# Nanobody substitutions against a bacterial DUF3168 domain-containing protein

Target, a bacterial DUF3168 domain-containing protein: MSPQQELFSQFRVALEKAFPDRVYDGDLPPEDTPYPFIYIGNTQDSASYQVKGGFFGRVNITIHAWTNNIRARGDFSSLLFGIRRIAQSIDASPSYGWCMSGGDEDILPDDTTSEPLMHGLVNCEYKYWRK

Starting nanobody, numbered sequentially along the chain: QVKLQESGGGLVQPGESLTLSCAVSVRIAFIFTNGWYRQAPGKQREMVASIFMERYFWYLDSVKGRFTVSRDNTKNTVKLQMNSLKPEDTAIYYCNAYTVFFPSSGEYWGQGTQVTVSS

Folding the sequences together gives this model.
């Protein structure tokens, strides 16, 4: 499978273990979905390098979370930090080795719905190589 | 290895309460998620309660308001308080843990404890 798909699958499995029944991908879940929930965003692959002994590239992936408890920023920050620690734990997939090379977190207000929300982003960058 | 051992199951009447306990062999502060799952005969295992980093709690809809999950970092235990028990709560209850500190699968299970609610 492509590096993007293998990373996505590893992330999906790990997040589901940490957040049972709260992880979504593809279409956004219905508006009545219980908060908080996690959404696995798009990936971007920048495969480019001929290196001795194999293939080397980078994949970026964004994990999203939403909460309606807008007064509990500290709790939400802890949830996003947990997602980043899970991201750091991903070091292998069937065809590739992985190393997280960068990441950040952000919390944005989201008033696009009938109630105010916080929207969290965990941006993750990985390097990969063929096994 | 993280080892999990459940206790506190038993036979009770409808409307009674039970407290399940799960002993954890490592410092519980290093565990991201603890959960309680249950499986009735012939049914799939289902999540009953989950606690992430002591701050986020999730419950199966049919047990909300009746069940409470908690962690005690000092005693290295996870508890499930089950109130107003109903016959449909009859199942084997399993303690679960997920962490990135112990890099194997990162997920660990106890052996289960039987809860039976009779009329």
């Amino acid at each position: 499978m492509s590096p993007q798909q293998e990373l996505f699958s590893q992330f999906r499995v790990a997040l589901e273990k940490a957040f049972p029944d709260r992880v979504y991908d593809g279409d956004l879940p219905p508006e009545d979905t219980p908060y908080p929930f996690i959404y696995i965003g798009n990936t971007q692959d920048s495969a480019s390098y001929q290196v001795k002994g194999g293939f080397f590239g980078r994949v970026n992936i964004t994990i999203h979370a939403w909460t309606n408890n807008i007064r509990a920023r500290g709790d939400f920050s802890s949830l996003l930090f947990g997602i980043r620690r899970i991201a750091q734990s991903i070091d292998a997939s069937p065809s590739y080795g992985w190393c997280m090379s960068g990441g950040d977190e952000d919390i944005l207000p989201d008033d696009t719905t009938s109630e105010p929300l916080m929207h969290g982003l965990v941006n993750c960058e990985y390097k990969y190589w063929r096994k | 290895q993280v080892k999990l051992q459940e206790s506190g199951g038993g036979l009770v009447q409808p409307g009674e309460s039970l407290t399940l306990s799960c002993a954890v062999s490592v410092r519980i502060a290093f565990i991201f998620t603890n959960g309680w799952y249950r499986q009735a005969p012939g049914k799939q295992r289902e999540m009953v309660a989950s606690i992430f980093m002591e701050r986020y709690f999730w419950y199966l809809d049919s047990v909300k308001g009746r069940f409470t999950v908690s962690r005690d970092n000092t005693k290295n235990t996870v508890k499930l308080q089950m109130n107003s028990l109903k016959p449909e709560d009859t199942a084997i209850y399993y303690c679960n843990a997920y962490t990135v500190f112990f890099p194997s699968s990162g997920e660990y299970w106890g052996q289960g404890t039987q809860v039976t609610v009779s009329s």

All structures and binding outcomes here were predicted by computation, and none was measured.

## T33A + E107A

The binder's Thr33, in CDR1, lay against target Ala18 and hydrogen-bonded to its backbone, while Glu107 in CDR3 touched target Lys17. With both changed to alanine, predicted binding was far weaker than for the starting design.

No reliable pose emerged. Alanine offers neither a hydroxyl nor a charge, so either loss could have mattered.

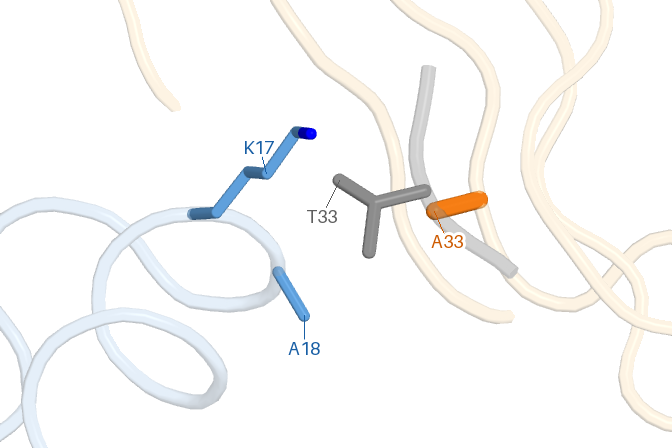
T33A beside target Lys17 and Ala18, with the old side chain gray, the new one orange and target residues blue. Dashes in these pictures mark polar contacts in a single prediction; the text counts only contacts that most of the models share.

## F30D + F101Q + F102S

The binder's Phe30 in CDR1 and Phe101 and Phe102 in CDR3 had no consistent contact with the target. Making all three polar had a positive predicted effect, and this mutant became the running best.

Gln101 grazed target Arg85, while Asp30 and Ser102 stayed clear. Polar side chains may have suited exposed loops better, but the contacts did not explain the gain.

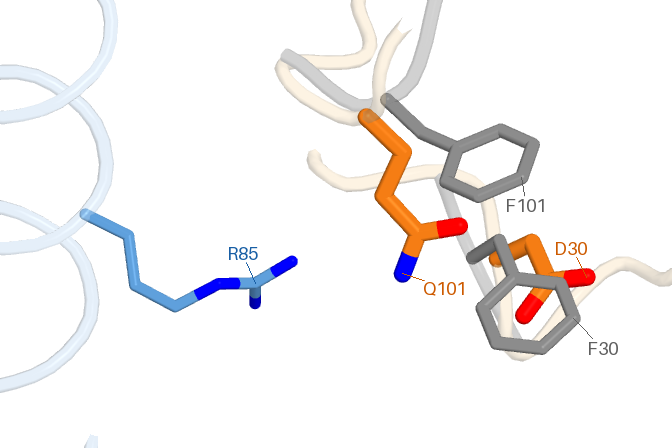
F101Q and F30D, shown with target Arg85.

## W58D + E107Q

In CDR2, Trp58 rested against the target's loop residues Phe19 and Arg22; the binder's Glu107 touched target Lys17. The mutant underperformed the running best by a wide margin in silico.

Its placement was uncertain. Aspartate might have attracted Arg22 but could hardly replace tryptophan's broad ring, and glutamine removed a charge complementary to Lys17.

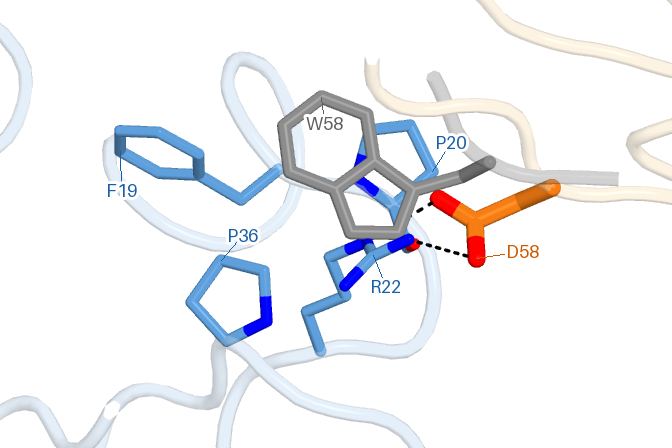
W58D with target Phe19, Pro20, Arg22 and Pro36.

## T33F + Y56Q

Tyr56 in CDR2 contacted target Pro36, Asp75 and Leu79 and hydrogen-bonded to the backbone of Asp75 and Phe76. It was replaced along with the binder's Thr33, the partner of target Ala18. Predicted affinity decreased sharply.

The complex could not be modelled with confidence. Phenylalanine may have crowded Ala18, and glutamine offered little nonpolar surface to Pro36 and Leu79.

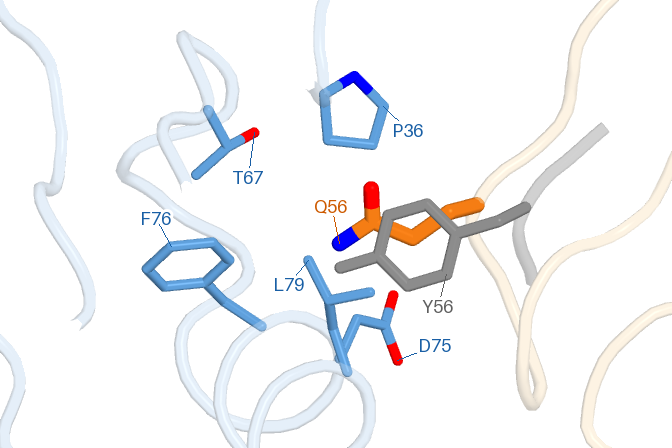
Y56Q among target Pro36, Thr67, Asp75, Phe76 and Leu79.

## T33R + Y56M

Here the binder's Thr33, beside target Ala18, became arginine, and Tyr56, beside target Pro36, Asp75 and Leu79, became methionine. The predicted effect was strongly negative.

Again there was no dependable pose. Methionine was nonpolar but lacked a flat ring, while arginine brought bulk and positive charge close to target Lys17. Either could have been responsible.

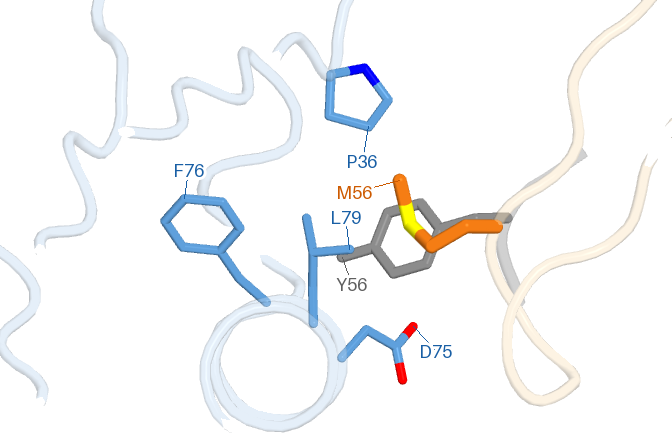
Y56M laid onto the earlier design's pose, with target Pro36, Asp75, Phe76 and Leu79.

## M53E + V100L

In the running best, Met53 in CDR2 touched target Ser78, and Val100 in CDR3 met the helical target residues Arg85, Ile86 and Ser89. Predicted binding was stronger, and both substitutions were carried forward.

Glu53 formed a salt bridge with Arg85, and Leu100 kept valine's partners. The charge pair was a plausible source of the gain, although the longer leucine may also have fitted more closely.

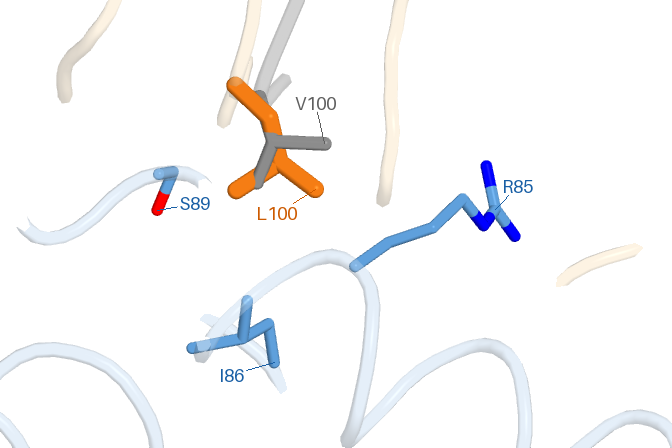
V100L against target Arg85, Ile86 and Ser89.

## F32L + F52I + Y56F

Phe32 in CDR1 spanned target Ala18, Phe19, Gly82, Arg85 and Ile86. In CDR2, Phe52 touched target Phe19 and Leu79, and Tyr56 bonded to the backbone of target Asp75 and Phe76. Predicted affinity fell far below that of the running best.

No trustworthy pose was found. All three positions stayed hydrophobic, so lost size, shape or hydrogen bonding was the likelier problem.

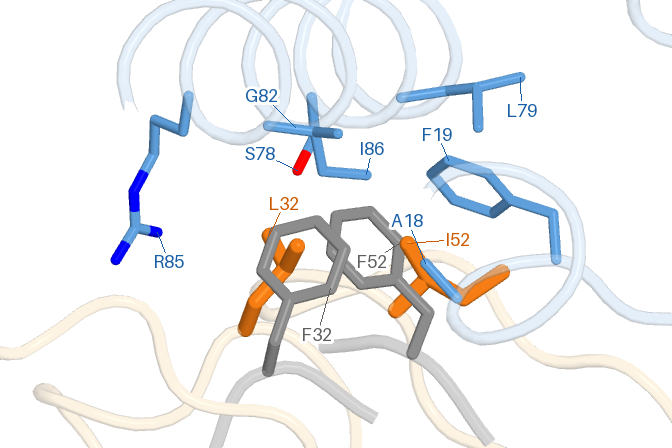
F32L and F52I with target Ala18, Phe19, Ser78, Leu79, Gly82, Arg85 and Ile86.

## F32E + Y98I

The binder's Phe32, which reached from target Ala18 to Ile86, was replaced together with Tyr98, a CDR3 residue against target Lys17 and Ala18. This mutant underperformed in silico.

Glu32 made a salt bridge with Arg85 but lost the ring's other partners. Ile98 kept tyrosine's contacts, and the binder's Arg55 reached target Ser78. The new charge pair probably could not compensate for uncovering a largely nonpolar patch.

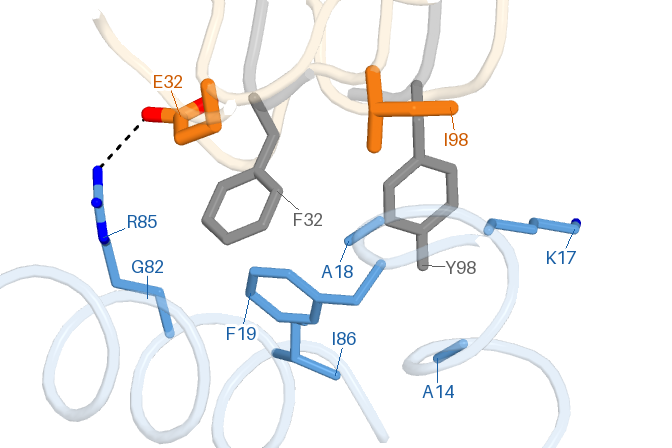
F32E and Y98I with target Ala14, Lys17, Ala18, Phe19, Gly82, Arg85 and Ile86.

## F32L + W58R

Leucine replaced the binder's Phe32, which bridged target Phe19 and the helix bearing Ile86, and arginine replaced Trp58, next to target Phe19 and Arg22. Predicted binding was much weaker.

Leu32 retained only Ile86. Arg58 still reached both of tryptophan's partners but put its positive charge near Arg22. Poorer packing and repulsion may both have contributed.

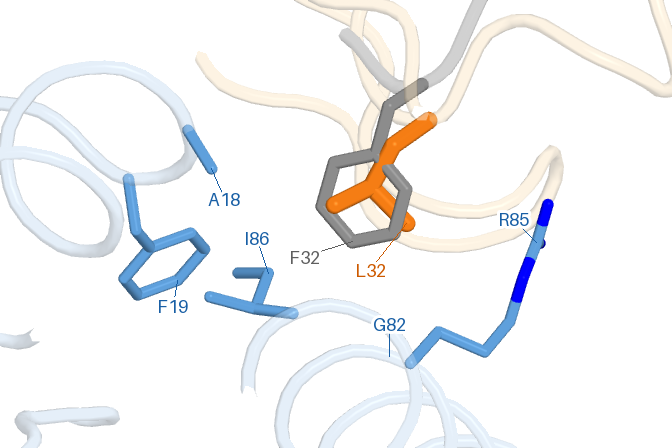
F32L with target Ala18, Phe19, Gly82, Arg85 and Ile86.

## Y56F + L100I

These substitutions removed the Tyr56 hydroxyl that bonded to the target backbone and reshaped the binder's Leu100, beside target Arg85, Ile86 and Ser89. Predicted affinity was essentially unchanged, and the running best was kept.

Phe56 lost the hydrogen bonds but still met Pro36, Asp75 and Leu79, while Ile100 lost Ile86. Unless opposing effects cancelled, the hydroxyl was dispensable.

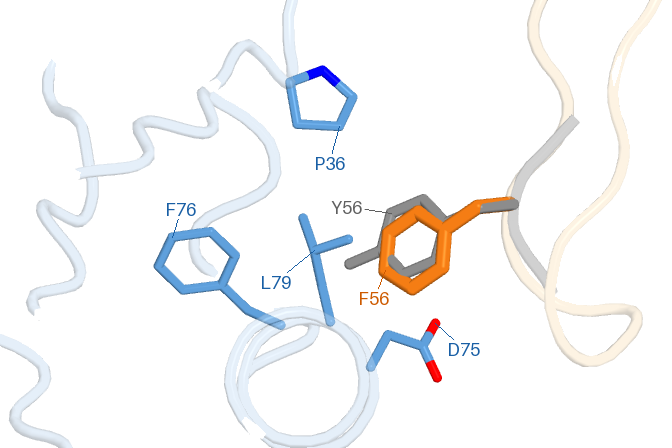
Y56F beside target Pro36, Asp75, Phe76 and Leu79.

## Y56P + L100Q

The binder's Tyr56, against target Pro36, Asp75 and Leu79, became proline, and Leu100, against target Arg85, Ile86 and Ser89, became glutamine. The predicted effect was large and negative.

Pro56 made no lasting contact, and Gln100 kept only Ser89. The binder's Phe52 gained target Gly82, and Phe57 gained Phe19 and Arg22, while Trp58 lost Phe19 and Ser50 lost Pro20. This reshuffling suggested that proline had distorted CDR2.

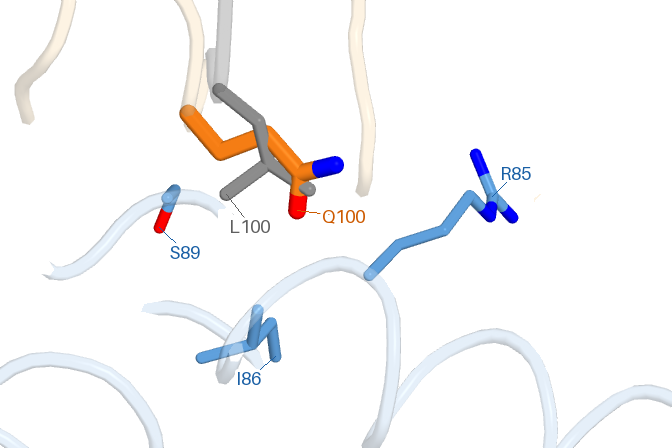
L100Q with target Arg85, Ile86 and Ser89.

## T33D + R55N

Arg55 in CDR2 formed a salt bridge with target Asp75, and the binder's Thr33 bonded to the backbone of target Ala18. With both replaced, predicted affinity decreased steeply.

The binding arrangement was unresolved. Asparagine could not supply arginine's charge, and aspartate could not donate a hydrogen bond as threonine's hydroxyl could.

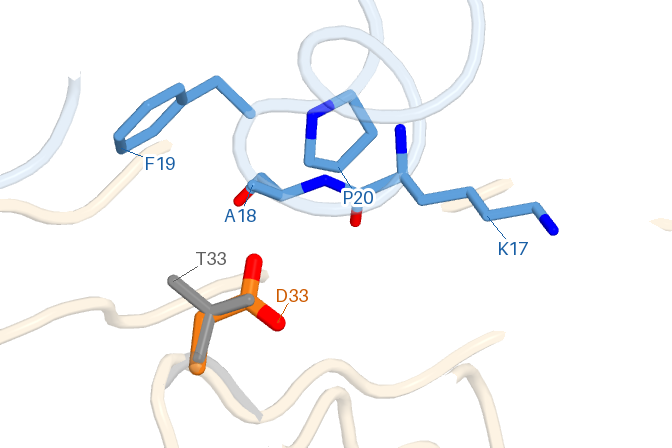
T33D laid onto the earlier design's pose, with target Lys17, Ala18, Phe19 and Pro20.

## F52W + R55N + Y56W

All three positions lay in CDR2: Phe52 touched target Phe19 and Leu79, Arg55 paired with target Asp75, and Tyr56 met target Pro36, Asp75 and Leu79. The mutant underperformed badly in silico.

Trp52 added Ser78 and Gly82, and Trp56 lay against Phe76 but lacked the backbone hydrogen bonds. Asn55 made a hydrogen bond in place of the salt bridge, and the binder's Ser50 lost target Pro20. Crowding or the missing charge may have outweighed the wider contact.

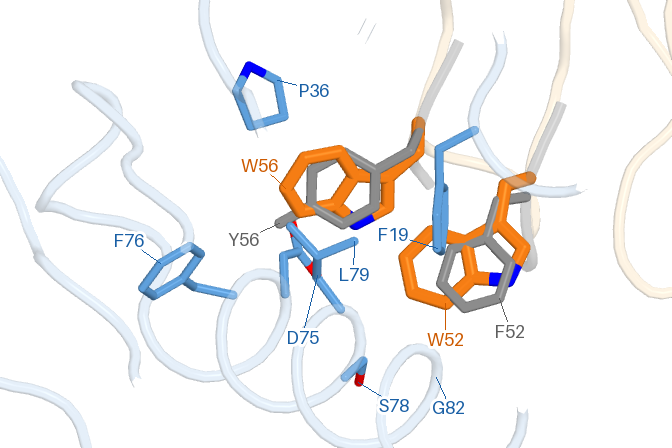
Y56W and F52W with target Phe19, Pro36, Asp75, Phe76, Ser78, Leu79 and Gly82.

## F52I + Y56F

The binder's Phe52, touching target Phe19 and Leu79, became isoleucine, and Tyr56 lost the hydroxyl that bonded to the target backbone. Predicted affinity increased, making this the running best.

Ile52 kept only Phe19, and Phe56 kept Pro36, Asp75 and Leu79. The binder's Arg55 gained target Ser78, and Trp58 gained Pro36, so the smaller side chains perhaps let CDR2 settle closer. The earlier F32L + F52I + Y56F differed only at position 32, which singled out F32L as the damaging substitution there.

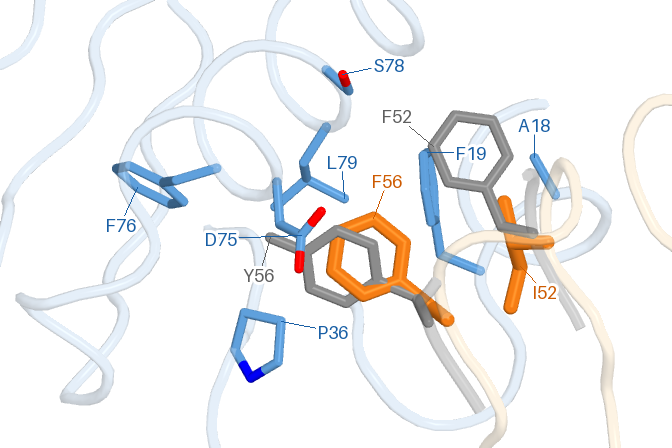
Y56F and F52I with target Ala18, Phe19, Pro36, Asp75, Phe76, Ser78 and Leu79.

## P103S + S105V

Neither Pro103 nor Ser105, both in CDR3, touched the target consistently. Replacing them made predicted binding far weaker.

Ser103 stayed clear, Val105 brushed target Ser89, and the binder's Arg55 lost a hydrogen bond to target Ser78. These small changes hardly explained the drop; the original residues may have maintained the loop's shape.

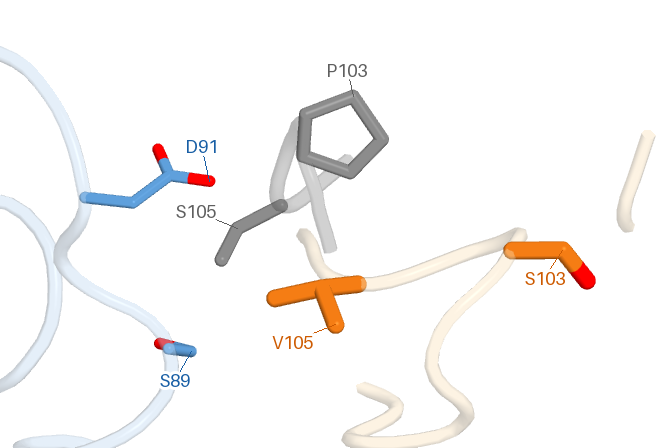
S105V and P103S, shown with target Ser89 and Asp91.

## The final design

The overall best carried F30D + F52I + M53E + Y56F + V100L + F101Q + F102S. It far outperformed the starting design in silico, with a confidently modelled interface.

Final sequence: QVKLQESGGGLVQPGESLTLSCAVSVRIADIFTNGWYRQAPGKQREMVASIIEERFFWYLDSVKGRFTVSRDNTKNTVKLQMNSLKPEDTAIYYCNAYTLQSPSSGEYWGQGTQVTVSS

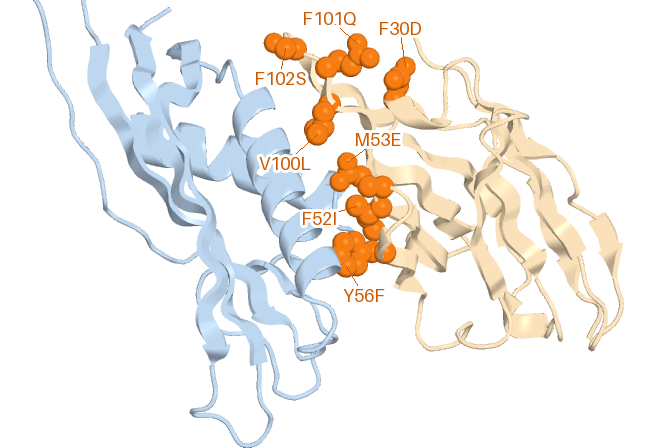
The final complex, with the target pale blue, the binder pale orange and side chains differing from the start as orange spheres.

## What the predictions favored

The predictions favored a hydrophobic center. The best-supported requirement was the binder's Phe32, spanning target Ala18, Phe19, Gly82, Arg85 and Ile86. Around it, the final design placed Ile52 against target Phe19, Phe56 against Pro36 and Leu79, Trp58 against Phe19, Arg22 and Pro36, and Leu100 against Arg85 and Ile86. Position 56 appeared to need a phenyl ring but no hydroxyl.

Among polar contacts, they favored a small hydrogen-bonding residue at binder position 33 for target Ala18, a positive charge at 55 for Asp75, and negative charges at 53 for Arg85 and at 107 near Lys17. Polar residues were accepted at 30, 101 and 102.

They disfavored leucine at binder position 32 most clearly. Other changes to avoid, seen only in combinations, were replacing Thr33, charging 32 or 58, putting tryptophans at 52 and 56 or a non-aromatic residue at 56, and altering Pro103 and Ser105.